The starting design was a three-helix minibinder of 94 residues, set against a helix-turn-helix transcriptional regulator from Alphaproteobacteria. All structures and binding effects described here came from computation, not experiment.

Target sequence: MELTQELCKAARGLKQWSVKELAEASGLSVDTLRSFESGRTKRLSVGNQNAAVTAFEAAGIEFIPENGGGAGVRFSERGVDGQ

Starting binder: SNKAERRMKNMEAAVKEFIEILKEAIKSGDKDEAIKDIKEFQRNVKVILKAVEKLQADPKGKSEKEKALEAAMIETLKSLQRFLPELLKFVESQ

The predicted pose of the binder on its target:
């Protein structure tokens, strides 16, 4: 699954992170993230995508691949009954 | 439940990408670009290692396969963390 600008903005919104906070968590520069989220840069390198996705996952975000619906992002589950 | 597998595959792809980018910088004789590429990858490795160690600290609900993949990924990242500074010193000395 590719980290799109939309998924990145959505994940950052769920965490209520500024671009600067994502930069600190992911090791990516603020300029790189702004260029990506604005659409000036169409995709992050594989290394930068991996860093961002893993930082989000460690912060309690889960990315959902397409499976009959579009790709998504949500908070990680913790102790939900019926699971 | 396949998150550990996805992270490992993403890390393998990131290593492959780094090798290709570095090869191109070396072929072109672009020392400054090679240094930039190594430093960027060092930052990626550092952040990913910290994140995966945090995830490993919460073993709840993980299969033995997931735990093994996380451990293997951490070992790989630690090896890269030891190797990349030596690679950087070598490139800087050229």
């Amino acid at each position: 699954m590719e980290l799109t600008q939309e998924l990145c903005k959505a994940a950052r919104g769920l965490k209520q992170w500024s671009v600067k906070e994502l930069a600190e968590a992911s090791g990516l520069s603020v300029d790189t993230l702004r260029s990506f989220e604005s659409g000036r840069t169409k995709r992050l390198s594989v290394g930068n995508q991996n860093a961002a996705v893993t930082a989000f996952e460690a912060a309690g975000i889960e990315f959902i691949p397409e499976n009959g619906g579009g790709a998504g992002v949500r908070f990680s589950e913790r102790g939900v009954d019926g699971q | 439940s396949n998150k550990a597998e996805r992270r490992m595959k993403n890390m393998e792809a990131a290593v492959k990408e780094f090798i290709e980018i570095l090869k191109e910088a070396i072929k072109s004789g672009d020392k400054d670009e090679a240094i930039k590429d190594i430093k960027e990858f060092q930052r990626n490795v550092k952040v990913i290692l910290k994140a995966v160690e945090k995830l490993q600290a919460d073993p709840k609900g993980k299969s033995e396969k997931e735990k093994a993949l996380e451990a293997a990924m951490i070992e790989t990242l630690k090896s890269l963390q030891r190797f990349l500074p030596e690679l950087l010193k070598f490139v800087e000395s050229q």

The binder's first two helices lay across the target's helix running from Val46 to Ala58. On the first, Lys3 formed a salt bridge with target Glu62, Arg6 and Arg7 paired with target Glu57, and Asn10, Ala14 and Glu17 followed the target's surface toward Val46. The second contributed Asn44, Val47, Ile48, Ala51, Lys54 and Leu55. Each candidate was built on the best design so far, called the reference, and compared with it.

## Candidate 1: E17K

Binder Glu17 rested against target Ser45 and Val46 and hydrogen-bonded to the backbone of Val46 and Gly47. The E17K variant was predicted to perform far worse than the reference, and no reliable pose emerged. A carboxylate suits the exposed backbone amides at the start of a helix, whereas lysine cannot accept their hydrogen bonds, which probably explained the loss.

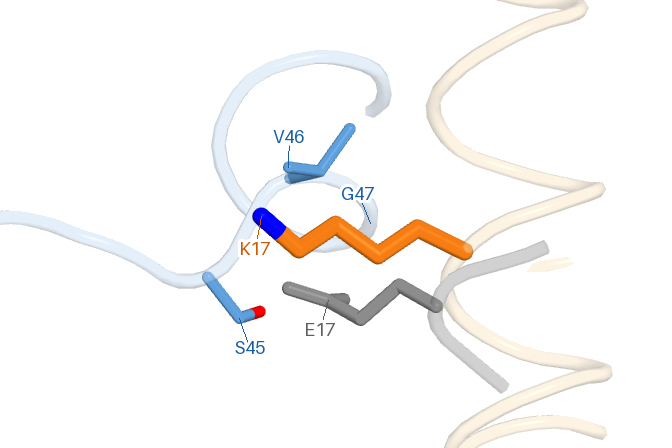
E17K overlaid on the reference pose by target Ser45, Val46 and Gly47, with the old side chain gray, the new one orange and target residues blue. In every panel, a dashed line is a polar contact in that particular model; only those that persist from model to model count as bonds in the text.

## Candidate 2: E17A and E40N

Binder Glu17 became alanine, and Glu40, which grazed target Ser45 and Asn48, became asparagine. In silico, affinity fell steeply, leaving the placement uncertain. Alanine could not supply the glutamate's hydrogen bonds, though E40N may also have contributed.

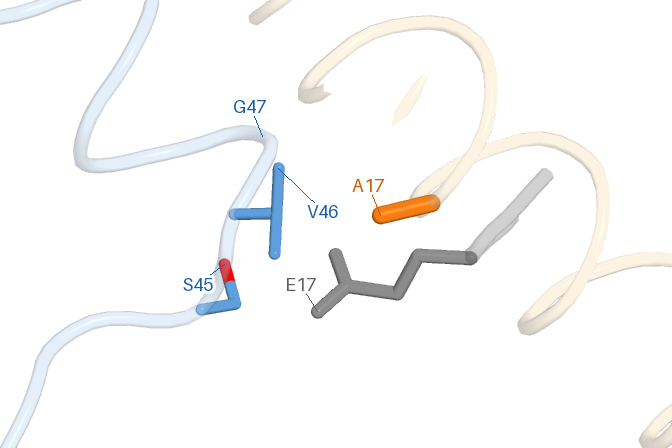
E17A overlaid on the reference pose near target Ser45, Val46 and Gly47.

## Candidate 3: N44F

Binder Asn44 lay against target Gly47 and Ala51 and hydrogen-bonded to Asn48. The N44F variant showed greatly reduced predicted binding and had no dependable pose. The ring was probably too bulky for this close approach, and it could not replace the hydrogen bond.

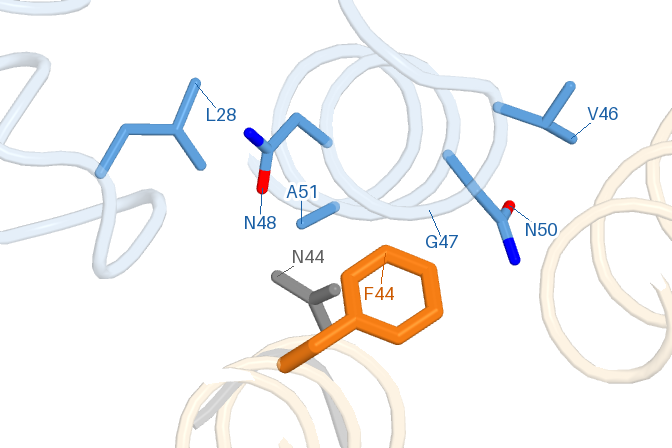
N44F overlaid on the reference pose near target Gly47, Asn48 and Ala51.

## Candidate 4: V47T and A51Y

Binder Val47 touched target Ser26, and binder Ala51 touched target Thr54. Bearing V47T and A51Y, the binder was expected to bind much less strongly, and could not be placed with confidence. Tyrosine may have crowded the helices apart, but the more polar threonine could have shared the blame.

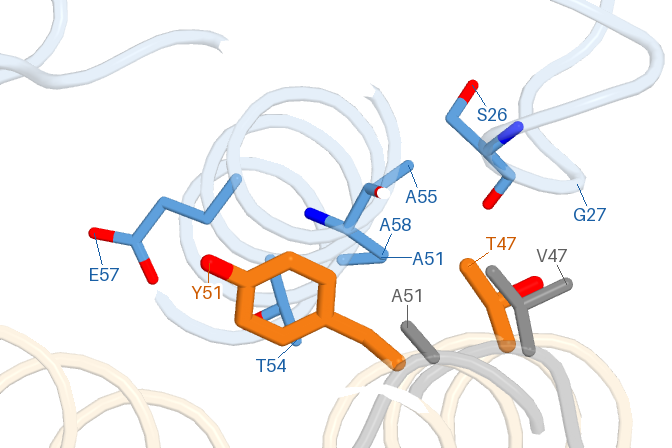
V47T and A51Y overlaid on the reference pose near target Ser26, Ala51 and Thr54.

## Candidate 5: E17D

This replacement shortened binder Glu17, the partner of the target's Val46 and Gly47 backbone, while keeping its charge. Predicted binding was severely impaired, with no convincing pose. Together with the lysine result, this suggested that the site needed both an acceptor and glutamate's reach.

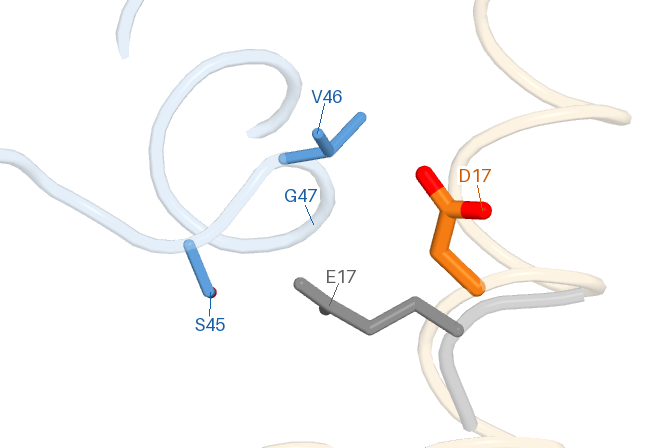
E17D near target Ser45, Val46 and Gly47.

## Candidate 6: A14G

Binder Ala14 pressed its methyl group against target Val46. Set against the reference, the A14G variant was a stronger predicted binder, and it became the new reference. Gly14 only brushed target Val46 and Asn50, while binder Asn10 gained a backbone hydrogen bond with Asn50. Glycine usually costs helix stability, but here losing the methyl may have let the helix settle closer.

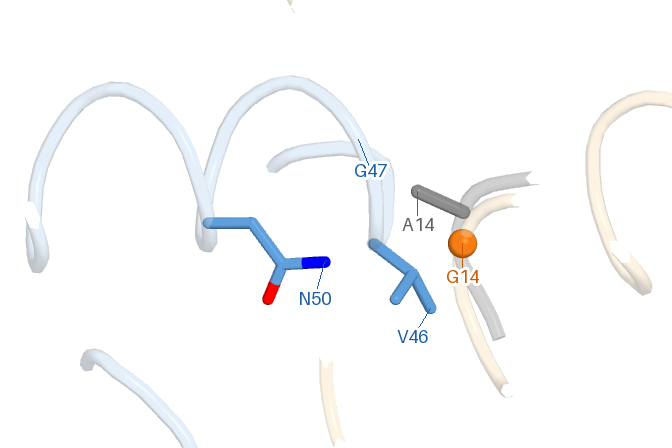
A14G near target Val46, Gly47 and Asn50.

## Candidate 7: K54I and S93A

Binder Lys54 leaned on target Ala58 and hydrogen-bonded to its backbone, while Ser93, on the third helix, had no lasting target contact. The K54I and S93A variant performed better in the calculations, and both replacements were carried forward. Ile54 kept the packing on Ala58 without the hydrogen bond, and Ala93 stayed clear of the target. A hydrophobic side chain plausibly suited that methyl group, although neither replacement was tested alone.

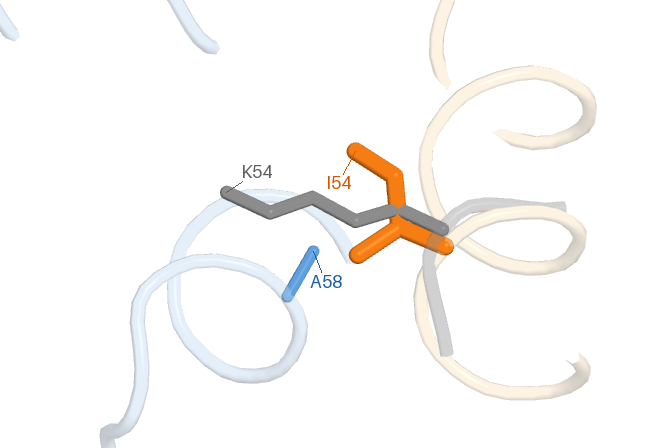
K54I beside target Ala58.

## Candidate 8: A51G

Binder Ala51 sat against target Thr54. With A51G, computed affinity improved, and this candidate became the reference. Gly51 barely reached target Thr54 and Ala58, but binder Val47 now packed against target Ala51, and binder Ile48 against Thr54. Removing a methyl apparently let the neighbors close in, consistent with the suspected crowding by tyrosine.

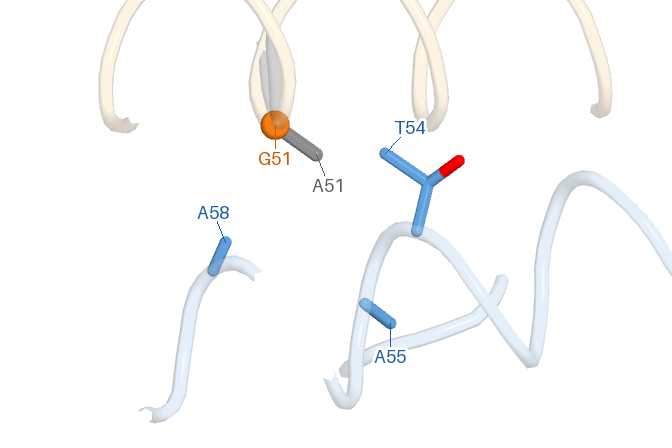
A51G near target Thr54, Ala55 and Ala58.

## Candidate 9: M73Q

Binder Met73, on the third helix, made no steady contact with the target. The M73Q variant showed essentially unchanged predicted binding and was not kept. Gln73 also stayed off the interface. Binder Arg6 traded its salt bridge with target Glu57 for a hydrogen bond to the Phe63 backbone, at no apparent cost.

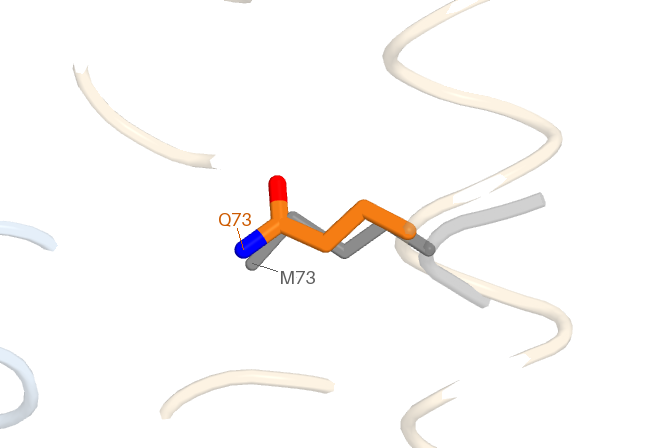
M73Q, with no target residue close enough to draw.

## Candidate 10: N2T and S28A

Binder Asn2, at the amino terminus, and Ser28, on the first helix, had no regular target partners. Bearing N2T and S28A, the binder was modelled to bind about as strongly, so the reference stood. Neither new residue engaged the target, and binder Arg6 again lost its salt bridge, suggesting that the pairing was dispensable.

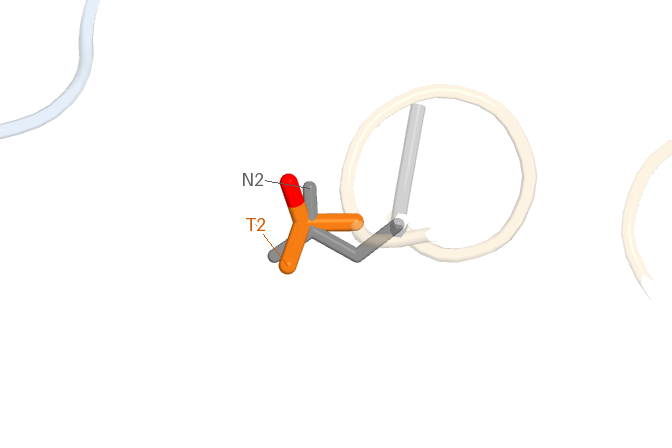
N2T, with no target residue within drawing range.

## Candidate 11: A13L and E20S

Binder Ala13 skimmed target Val46, and Glu20 had no persistent contact. Predicted binding was preserved under A13L and E20S, and neither was adopted. Leu13 still only skimmed Val46, so its extra bulk seemingly went unused, and Ser20 found no partner. Binder Arg6 gave up its bridge to target Glu57 and lay against Pro65.

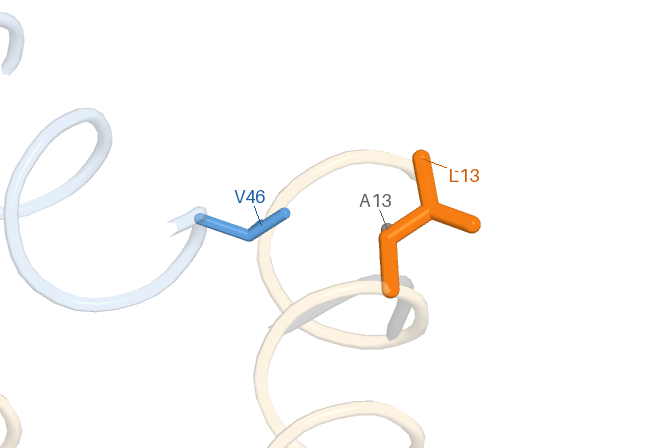
A13L beside target Val46.

## Candidate 12: I38V

Binder Ile38, on the second helix, did not engage the target. The I38V variant was a roughly equivalent binder in the prediction, and the reference remained. Val38 was likewise outside the interface, where trimming a methyl probably mattered little. The binder's Arg6 salt bridge was again absent.

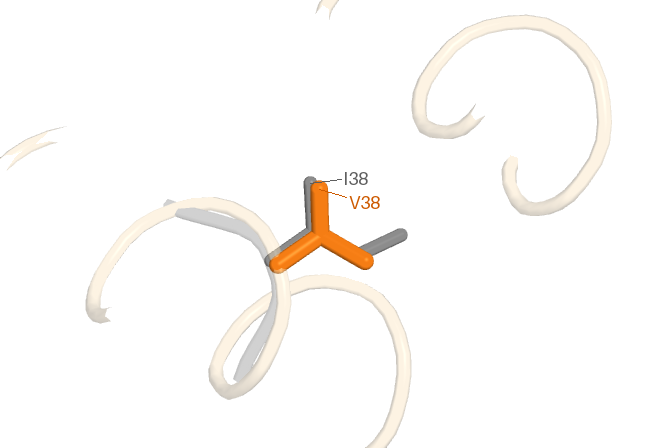
I38V, with no target residue near enough to show.

## Candidate 13: Q56F

Binder Gln56 adjoined the interface residue Leu55 but held no target contact itself. The Q56F variant was computed to perform on par with the reference and was set aside. The ring found no steady partner, which likely explained the lack of gain, and binder Arg6 lost its bridge once more.

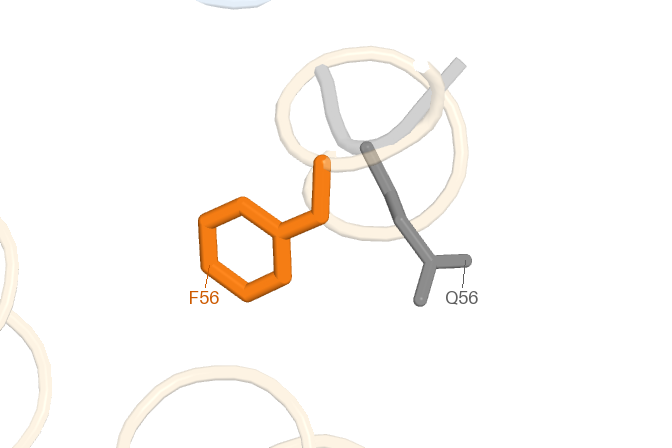
Q56F, with no target residue close enough to draw.

## Candidate 14: E40L

Binder Glu40 lightly touched target Ser45 and Asn48. In silico, the E40L variant's affinity declined sharply, and no trustworthy pose remained. Such slight contacts did not explain so large an effect, though leucine may have been ill suited to this polar edge. The result also left open that E40N had contributed to the earlier loss.

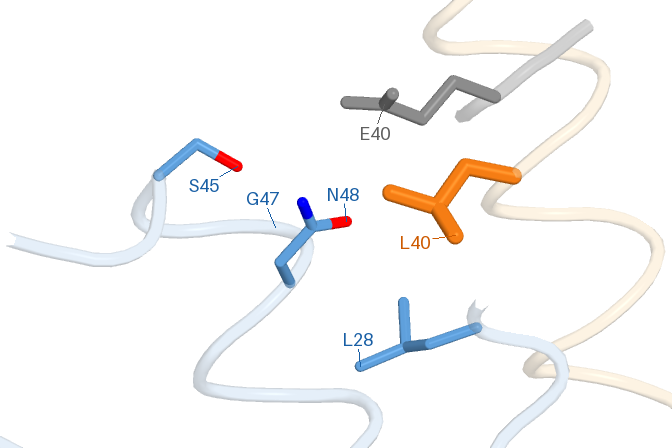
E40L near target Leu28, Ser45, Gly47 and Asn48.

## Candidate 15: M11I and F90Y

Binder Met11 just reached target Asn50, and Phe90, on the third helix, had no stable contact. The M11I and F90Y variant showed about the same predicted binding and was not retained. Ile11 remained marginal and Tyr90 uninvolved, so little changed at either site. Binder Arg6 exchanged its salt bridge for packing on target Pro65.

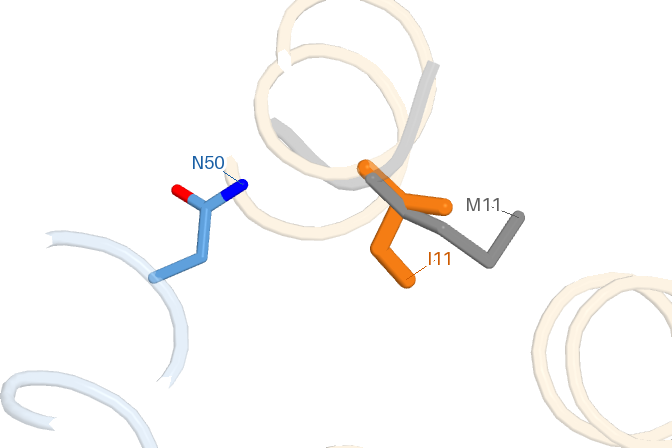
M11I beside target Asn50.

## Candidate 16: M8Q

Binder Met8, on the first helix, lacked a consistent target partner. Bearing M8Q, the binder was expected to bind with similar strength, and the reference was kept. Gln8 found no partner either, so its polarity presumably mattered little. The binder's Arg6 bridge again lapsed.

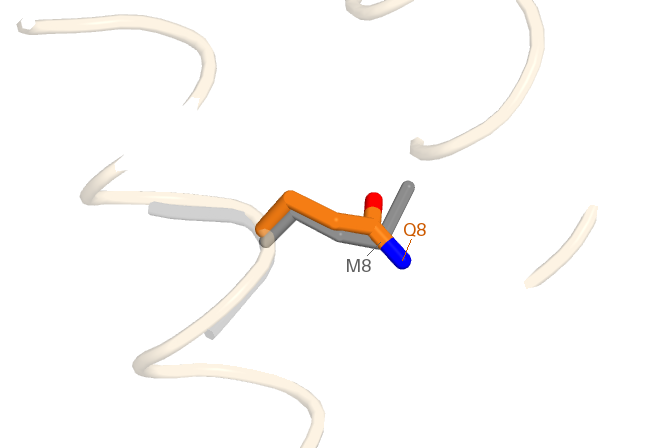
M8Q, with no target residue within drawing range.

## Candidate 17: A13E and D58E

Binder Ala13 lay at the fringe of target Val46, and binder Asp58, in a loop, rested on target Arg78. Under A13E and D58E, predicted binding was heavily impaired and the pose was unresolved. Since leucine had been tolerated at position 13, charge seemed a likelier problem there than size. Lengthening Asp58 might equally have disturbed its fit against Arg78.

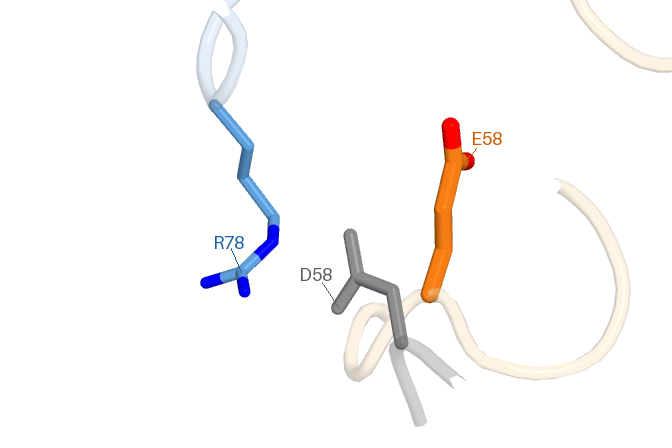
D58E overlaid on the reference pose beside target Arg78.

## Candidate 18: D37L

Binder Asp37, on the second helix, had no sustained contact with the target. The D37L variant was an approximately equal predicted binder and was not taken forward. Leu37 made no steady contact, and binder Arg6 shifted from target Glu57 to Pro65. Binder Glu17 lost its Ser45 contact and Gly47 hydrogen bond but kept its hold on Val46, which apparently sufficed.

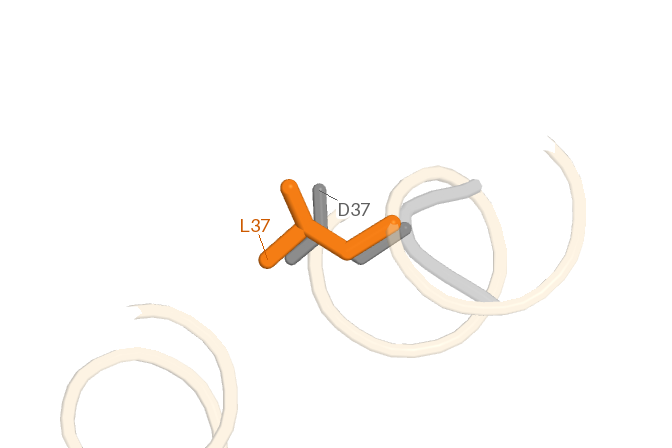
D37L, with no target residue near enough to show.

## Candidate 19: R7H and R43M

Binder Arg7 formed a salt bridge with target Glu57, and binder Arg43 grazed target Gly27. The R7H and R43M variant was predicted to perform far worse and was discarded. His7 made a hydrogen bond to Glu57 in place of the bridge, and Met43 packed against Gly27. Binder Lys3 lost target Glu62 altogether, and Glu17 lost its bond to Gly47. Shorter, mostly neutral histidine may have loosened the first helix, but R43M could not be excluded as a cause.

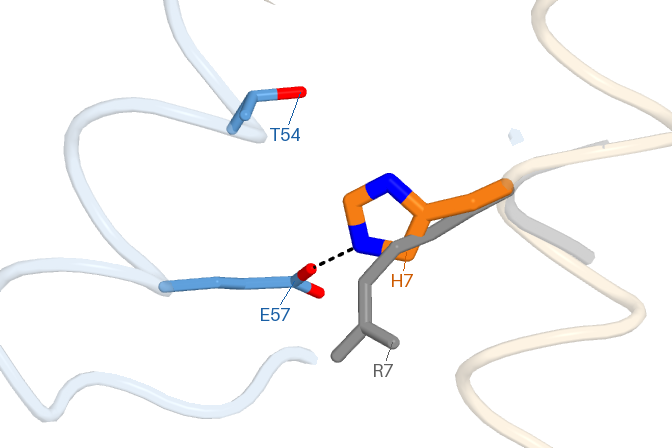
R7H near target Thr54 and Glu57.

## What this target wants

The best design was candidate 8, carrying A14G, A51G, K54I and S93A. It was predicted to bind far better than the start, with a confidently modelled interface.

Final binder: SNKAERRMKNMEAGVKEFIEILKEAIKSGDKDEAIKDIKEFQRNVKVILKGVEILQADPKGKSEKEKALEAAMIETLKSLQRFLPELLKFVEAQ

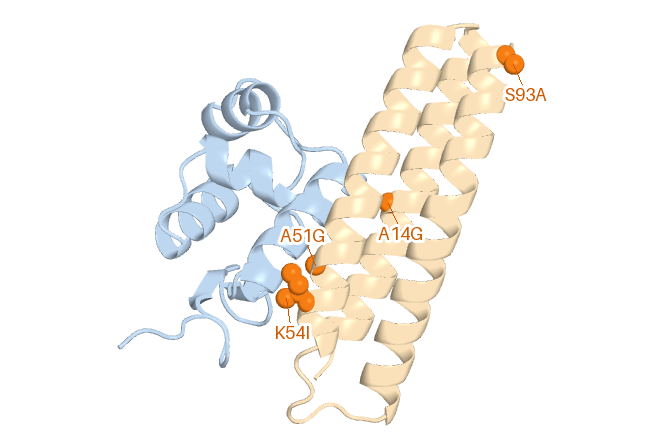
The final complex, with the target pale blue, the binder pale orange and side chains that differ from the start as orange spheres.

The predictions favored a close fit along the target's helix, held by polar contacts. On the binder, they favored glutamate at 17 for the backbone of target Val46 and Gly47, and asparagine at 44 for target Asn48. Glycine at 14 and 51 seemed to make room for Asn10 to bond with target Asn50, and for Val47 and Ile48 to pack more widely. Hydrophobic Ile54 and Leu55 covered target Ala58. Basic Lys3 and Arg7 met target Glu62 and Glu57, while the Arg6 bridge appeared optional.

The predictions argued against shortening Glu17 or reversing its charge, a ring at 44, and leucine in place of Glu40. Tyrosine at 51, glutamate at 13 or 58, and the loss of Arg7 or Arg43 were suspect, though tested only in pairs. Replacements confined to positions away from the interface left predicted binding about where it was.